# Shaping a minibinder for a Flavobacterium sigma factor sensor

A methionine sits among tyrosines and a leucine on one helix of the target, the sensor of an ECF-type sigma factor from Flavobacterium. Its flexible, oily side chain offers a resting place for aromatic rings.

The target sequence, possibly one domain of the protein: MKIKNILPILLFLTSFPFYAQNEKTNQKLEKIKAYKISFLNEELELASAEAEKFWPLYHAYEEKKYKLRHEKMETYLQKLSDDTINSTSEKQARALLSQMENTNRALYLLRKNYLSSLRQVLPAKKIVRLIKSEKDFNRKLLKQYRDKAGKK

The starting binder, 63 residues long: GKSLPEQIFDLLYELQRSVREEGKPDNKIIIETVNLIFQLADETDDDEEVEFFTFIFVFLVSQ

The two are predicted to dock like this:
């Protein structure tokens, strides 16, 4: 696709701020991703053979999960306001429910397939550790940024 | 009062509107949303809620 053909699409995406492409924005996201990778690396104590197989699976999963969660959030913002619901026909509501169910099913299958792939690469104890460590990381990330905002 | 998801989504909706009307996200709304996320994450023991808050936070700082 040539750059001229992309421009109208990018203008629509920038009116939806959560999908805008921005080089500085990509740097901030990459910093958080690197922080998470470093945290998980310390928590899992992966052997070299485990790491070579784990990280590609992790990155593919994270990318697909982010896209599906963005789709789910977009649906909420555009389709689930009181005003929009009040003007939605019964047929449109049934289609929306089906779309929401399909997105939730896709997220479920994505996680199920990810965990299944991990069982071929990691011992079950490390997979359980991964699940716990991801929950720990979420709280650690938010606390770290809150503490930075409070320190001046 | 409004539920936790409703409060966050109201702010995200206003942010989306600011981009449409002003051509860029309103930093005051971003800051307000981030501060709400920090407060709500401290108040909950529900890891699923914290995961949701973390997703929103990462999305906001990547804007």
């Amino acid at each position: 696709m040539k750059i001229k053909n992309i421009l109208p699409i990018l203008l629509f995406l920038t009116s939806f701020p959560f999908y805008a492409q921005n080089e500085k924005t990509n740097q901030k996201l990459e910093k958080i991703k690197a922080y998470k990778i470093s945290f998980l690396n310390e928590e899992l104590e992966l052997a070299s053979a485990e790491a070579e197989k784990f990280w590609p699976l992790y990155h593919a999963y994270e990318e697909k999960k982010y896209k599906l969660r963005h789709e789910k959030m977009e649906t909420y913002l555009q389709k689930l306001s009181d005003d929009t619901i009040n003007s939605t026909s019964e047929k449109q509501a049934r289609a929306l429910l089906s779309q929401m169910e399909n997105t939730n099913r896709a997220l479920y299958l994505l996680r199920k397939n990810y965990l299944s792939s991990l069982r071929q690469v990691l011992p079950a104890k490390k997979i359980v550790r991964l699940i716990k460590s991801e929950k720990d990381f979420n709280r650690k990330l938010l606390k770290q940024y809150r503490d930075k905002a409070g320190k001046k | 009062g409004k539920s936790l998801p409703e409060q966050i989504f109201d702010l995200l909706y206003e942010l989306q509107r600011s981009v449409r009307e002003e051509g860029k996200p309103d930093n005051k709304i971003i800051i307000e949303t981030v501060n709400l996320i920090f407060q709500l994450a401290d108040e909950t023991d529900d890891d699923e809620e914290v995961e949701f808050f973390t997703f929103i936070f990462v999305f906001l700082v990547s804007q």

That methionine is the target's Met73. The binder lays its first and third helices against it, while its second and third meet the target helix bearing Leu142 and Tyr145. All structures here, and all verdicts on binding, come from computation rather than measurement. Each mutant is built on, and compared with, the best design so far, called the template.

## Isoleucine in place of Leu12

Does isoleucine in place of Leu12 make the binder weaker? Yes, it is predicted to be weaker.

Both side chains, on the binder's first helix, rest against the target's Leu77, but the binder's Val19 loses touch with the target's Pro17. Isoleucine branches next to the backbone and may fit this helix less comfortably.

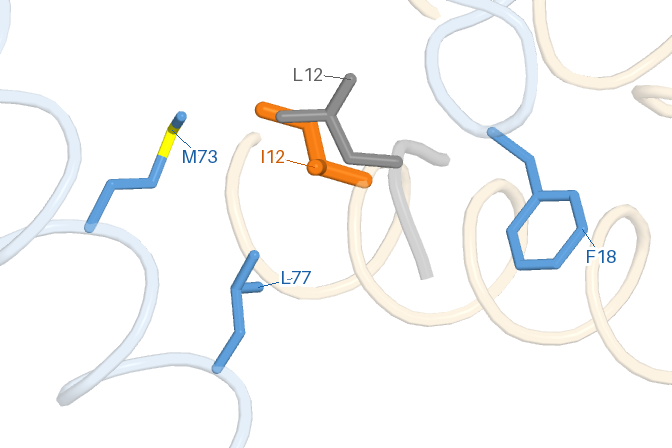
Isoleucine (orange) in place of Leu12 (gray), with the target's Phe18, Met73 and Leu77 in blue. Each close-up shows one of several predicted models, with close polar atoms joined by dashes; the text goes by what most predictions agree on, which may be fewer bonds.

## Glutamate in place of Gln16

Is glutamate in place of Gln16 predicted to strengthen or weaken binding? Neither; predicted binding stays about the same.

This first-helix residue keeps the target's Phe16 and trades Pro17 for Phe12 and Leu77. Elsewhere, salt bridges form while other contacts lapse. The position seems to tolerate a charge, but the template keeps glutamine.

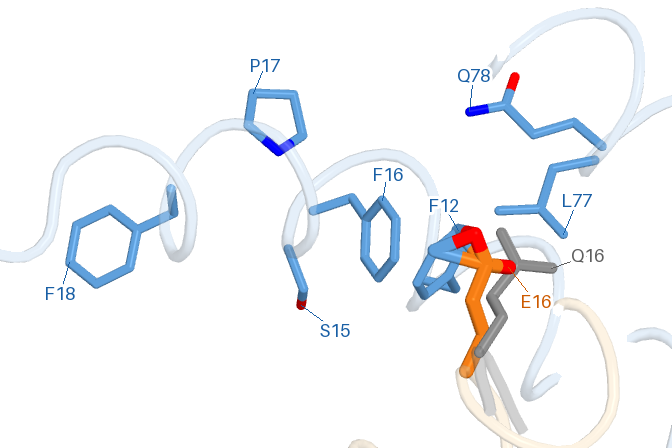
Glutamate in place of Gln16, with the target's Phe12, Phe16, Pro17 and Leu77.

## Valine in place of Phe9

Is the mutant with valine in place of Phe9 worse at binding than the template? Yes, it is predicted to be worse.

The ring on the binder's first helix covers the target's Met73, Tyr76 and Leu77. Valine instead meets Asn5 and Pro8, near the start of the target chain. It is probably too short to fill the original hydrophobic patch.

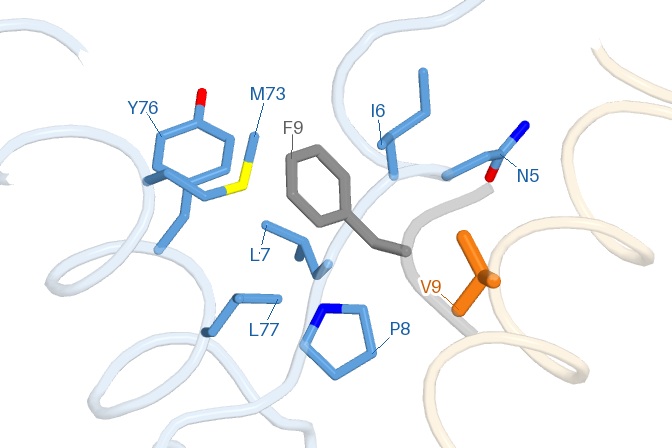
Valine in place of Phe9, with the target's Asn5, Pro8, Met73, Tyr76 and Leu77.

## Valine in place of Phe9, lysine in place of Phe55

How does predicted affinity change with valine in place of Phe9 and lysine in place of Phe55? It falls steeply.

The mutant cannot be placed reliably on the target. In the template, Phe55 on the third helix lies against the target's Tyr66, Arg69 and Met73. Since the valine alone costs less, lysine probably adds to the damage, removing a ring and bringing positive charge near Arg69.

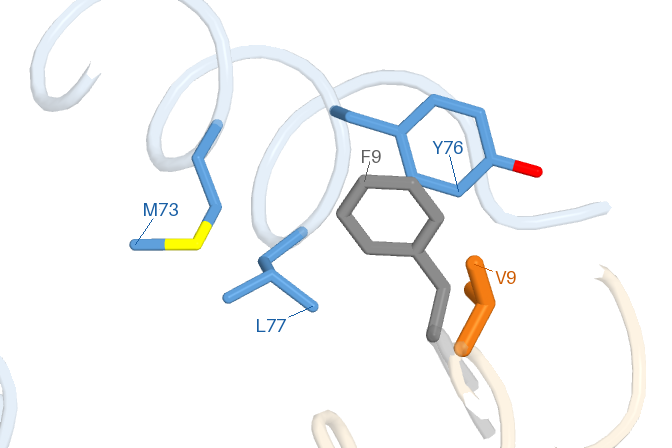
Valine in place of Phe9, with the mutant laid onto the template's pose beside the target's Met73, Tyr76 and Leu77.

## Leucine in place of Gln16, tyrosine in place of Phe55

Do leucine in place of Gln16 and tyrosine in place of Phe55 give a better, worse or equivalent binder? A far worse one, by prediction.

No dependable binding arrangement emerges. The added hydroxyl might crowd the target's Tyr66, Arg69 and Met73, or leucine might upset the glutamine's contacts with the target's Phe16 and Pro17. Neither mutation is tested alone, so the cause stays open.

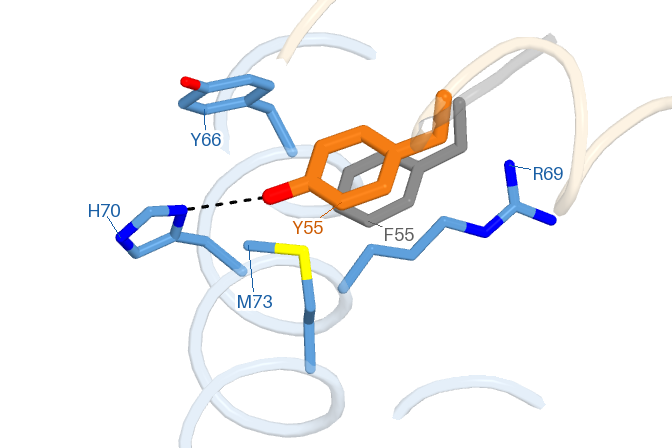
Tyrosine in place of Phe55, with the target's Tyr66, Arg69, His70 and Met73.

## Proline in place of Leu12

What is the binding outcome of proline in place of Leu12? A large predicted reduction.

Proline still touches the target's Leu77, but the binder shifts and its Thr44 and Asp47 let go of the target's Arg139. Lacking a backbone amide hydrogen, proline probably distorts the first helix. As with isoleucine, keeping the Leu77 contact is not enough.

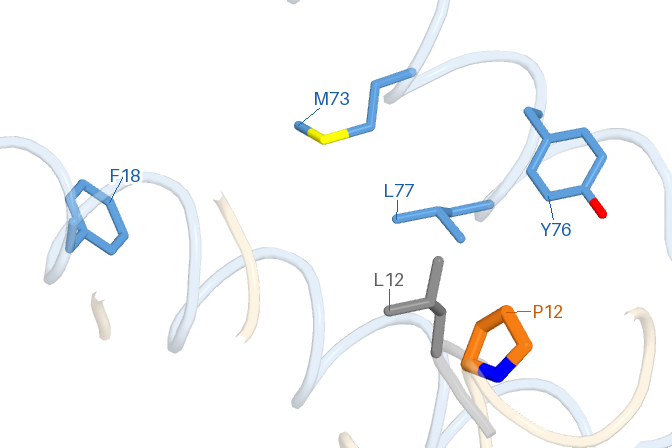
Proline in place of Leu12, with the target's Phe18, Met73, Tyr76 and Leu77.

## Tyrosine in place of Phe53

Does tyrosine in place of Phe53 weaken the binder? No, it is in fact predicted to be stronger.

The phenylalanine, on the third helix, only grazes the target's Leu142, and tyrosine makes no lasting contact. Elsewhere, the binder's Phe9 gains the target's Leu80 and its Glu51 pairs with the target's Lys65, while its Leu12 leaves Leu77. Any benefit seems indirect, and the contacts do not clearly explain it. This mutant becomes the template.

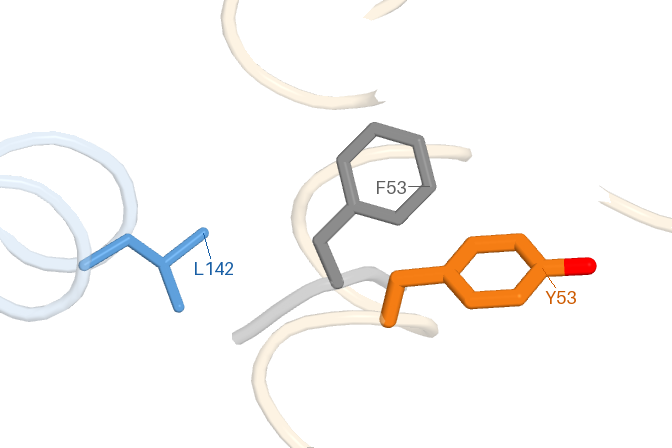
Tyrosine in place of Phe53, with the target's Leu142.

## Isoleucine in place of Val58

Should isoleucine in place of Val58 strengthen or weaken binding? It is predicted to weaken it.

Valine on the third helix touches the target's Ile32, and isoleucine reaches Leu141 as well. The added contact does not account for the decline, though the extra carbon may crowd an already snug space.

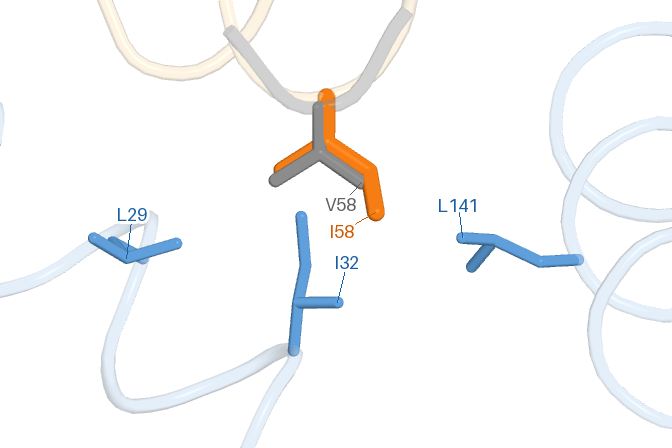
Isoleucine in place of Val58, with the target's Leu29, Ile32 and Leu141.

## Leucine in place of Phe9

Does the mutant with leucine in place of Phe9 bind worse than the template? Yes, far worse in the prediction.

The binder shifts, and this residue abandons the target's Met73, Tyr76, Leu77 and Leu80 for Pro8 and Ile9. Both leucine and valine are hydrophobic, so the patch appears to need the breadth of a flat ring too.

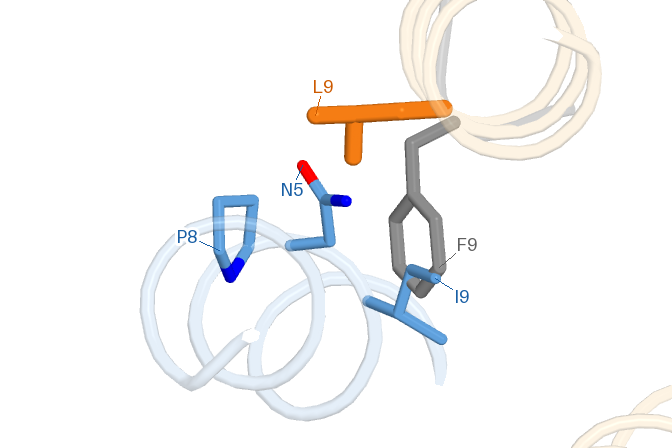
Leucine in place of Phe9, with the old binder laid onto the new pose beside the target's Asn5, Pro8 and Ile9.

## Isoleucine in place of Phe57

What happens to predicted affinity with isoleucine in place of Phe57? It falls sharply.

This third-helix ring spans the target's Leu141, Leu142 and Tyr145, whereas isoleucine retains only Tyr145. The binder moves, and its Phe9 comes away from the target's Met73 and Tyr76. The ring may therefore help seat the whole binder.

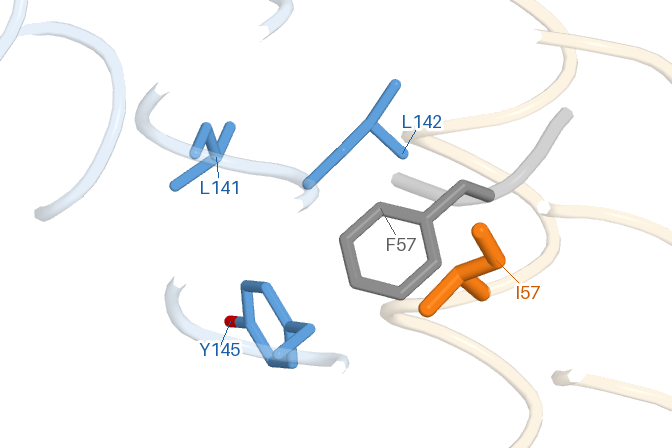
Isoleucine in place of Phe57, with the target's Leu141, Leu142 and Tyr145.

## Valine in place of Phe57

Is the binder better, worse or equivalent with valine in place of Phe57? It is predicted to be much worse.

Valine keeps the target's Leu142 and Tyr145 but misses Leu141. Again the binder shifts and its Phe9 leaves the Met73 patch. Smaller, branched side chains seem unable to supply the ring's reach.

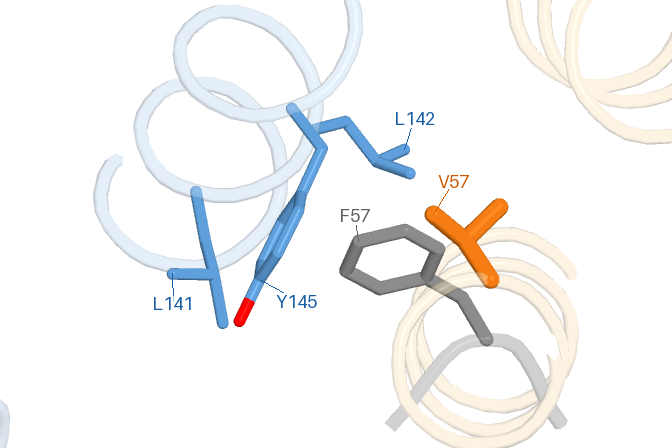
Valine in place of Phe57, with the target's Leu141, Leu142 and Tyr145.

## Threonine in place of Ser62

What does threonine in place of Ser62 do to binding? No meaningful shift is predicted.

At the end of the third helix, both residues make a backbone hydrogen bond with the target's Thr25. Threonine also leans on the target's Lys28 and Leu29, so there seems to be room for its methyl group but little reward. Serine stays.

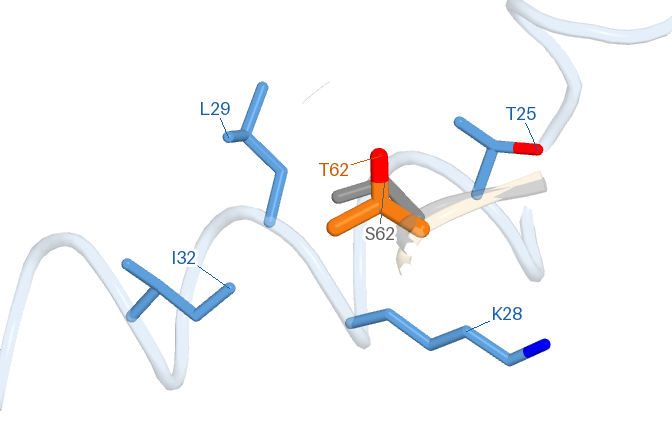
Threonine in place of Ser62, with the target's Thr25, Lys28, Leu29 and Ile32.

## Methionine in place of Arg20

Is the binder weaker with methionine in place of Arg20? Not weaker, just equivalent in predicted binding.

Arginine on the first helix has no stable partner on the target, and methionine merely brushes the target's Leu11, Phe12 and Ser15. Although the binder shifts and its Phe9 loses the target's Leu80, this position seems peripheral. The template is unchanged.

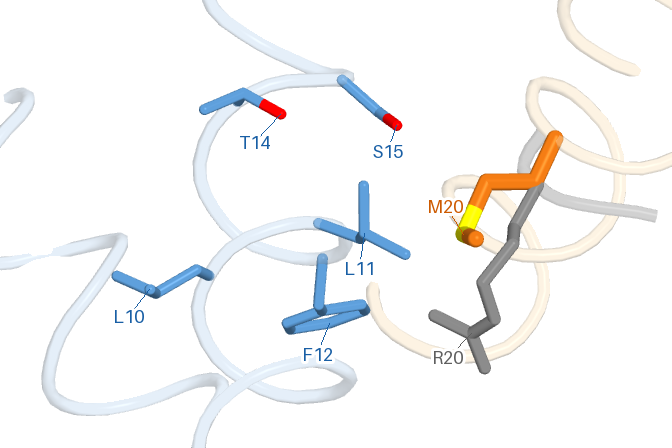
Methionine in place of Arg20, with the target's Leu11, Phe12 and Ser15.

## Glutamine in place of Phe52

Is glutamine in place of Phe52 expected to strengthen or weaken binding? It is expected to weaken it.

The third-helix ring lies across the target's Lys72, Met73 and Tyr76, while glutamine only skims Arg69. The binder moves, and its Phe9 also loses Met73. A polar amide is probably a poor cover for this largely oily surface.

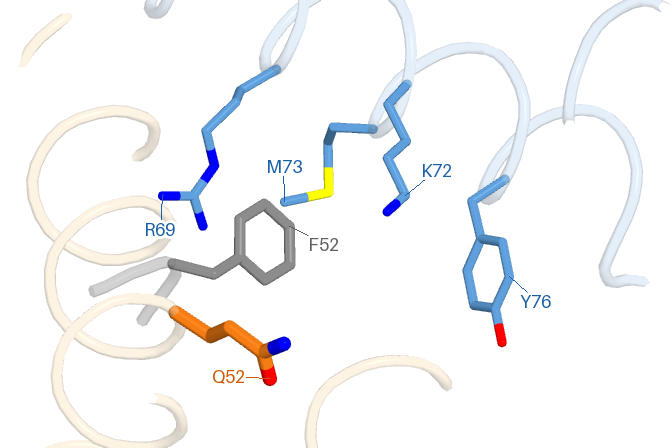
Glutamine in place of Phe52, with the target's Arg69, Lys72, Met73 and Tyr76.

## Tyrosine in place of both Ile37 and Thr54

Is the mutant with tyrosine in place of both Ile37 and Thr54 worse at binding than the template? No, it is predicted to be better.

On the second helix, Tyr37 keeps the isoleucine's contact with the target's Leu142. On the third, threonine only rests on the target's Asn138, whereas Tyr54 hydrogen-bonds to it and extends over Leu141 and Leu142. The binder resettles, bringing its Asn27 and Ile30 onto the target's Ala149 and Tyr145, although its Phe9 gives up Met73 and Leu80.

Tyrosine's ring and hydroxyl plausibly suit this mixed surface, but neither mutation can be credited alone. Both pass into the template.

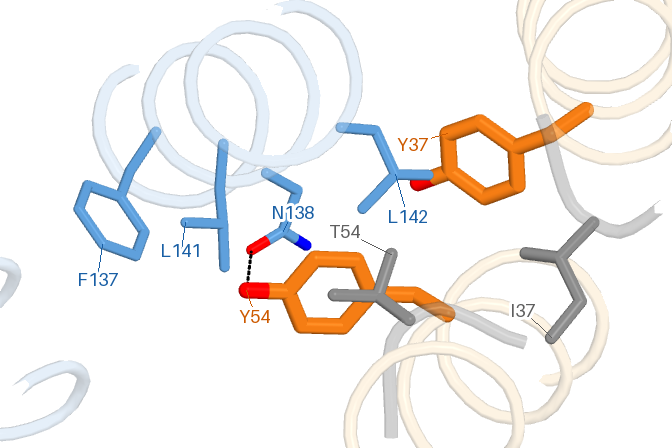
Tyrosine in place of Thr54 and Ile37, with the target's Phe137, Asn138, Leu141 and Leu142.

## Histidine in place of Phe59

How does predicted affinity respond to histidine in place of Phe59? It holds steady.

Phenylalanine on the third helix touches the target's His70 and Met73, and histidine keeps only Met73. A smaller, more polar ring apparently suffices here. The template retains phenylalanine.

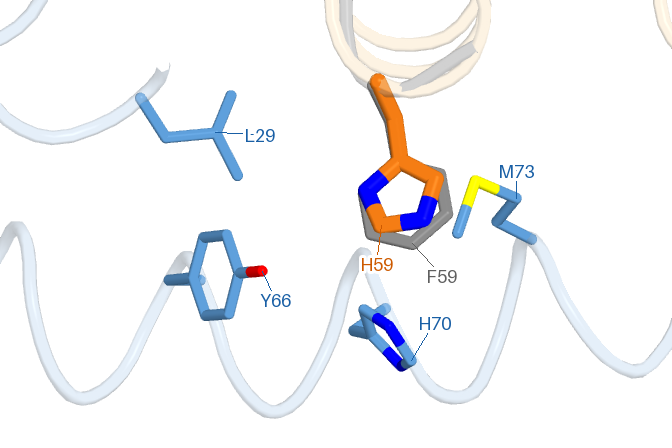
Histidine in place of Phe59, with the target's Leu29, Tyr66, His70 and Met73.

## What this target wants from a binder

The best design has tyrosine in place of Ile37, Phe53 and Thr54. It is predicted to bind far better than the starting binder, with a confidently modelled interface.

Its sequence: GKSLPEQIFDLLYELQRSVREEGKPDNKIIIETVNLYFQLADETDDDEEVEFYYFIFVFLVSQ

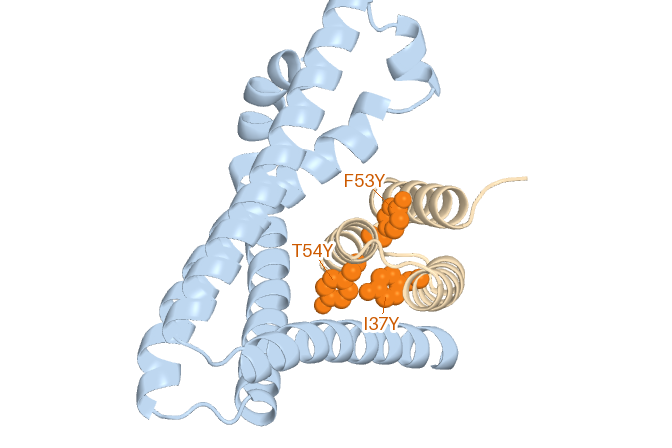
The final complex, with the target pale blue, the binder pale orange and the side chains that differ from the start as orange spheres.

The predictions favor aromatic rings on two target surfaces. Around Met73 and Tyr76, the binder's Phe9 and Phe52 carry the interface, joined by Phe55, whose replacements are tested only in pairs. Around Leu142 and Tyr145, the favored arrangement is the binder's Phe57 with Tyr37 and Tyr54 together, the latter hydrogen-bonded to the target's Asn138. Tyrosine is also preferred at binder position 53, without steady contact.

The final model also pairs the binder's acidic Asp42, Asp47, Glu48 and Glu51 with the target's Arg139, Lys135, Arg69 and Lys72, though no mutation tests them. Binder positions 16, 20, 59 and 62 each accept a substitution with little predicted effect.

The predictions argue against smaller aliphatic side chains at binder positions 9 and 57, glutamine at 52, isoleucine at 58, and isoleucine or especially proline at 12.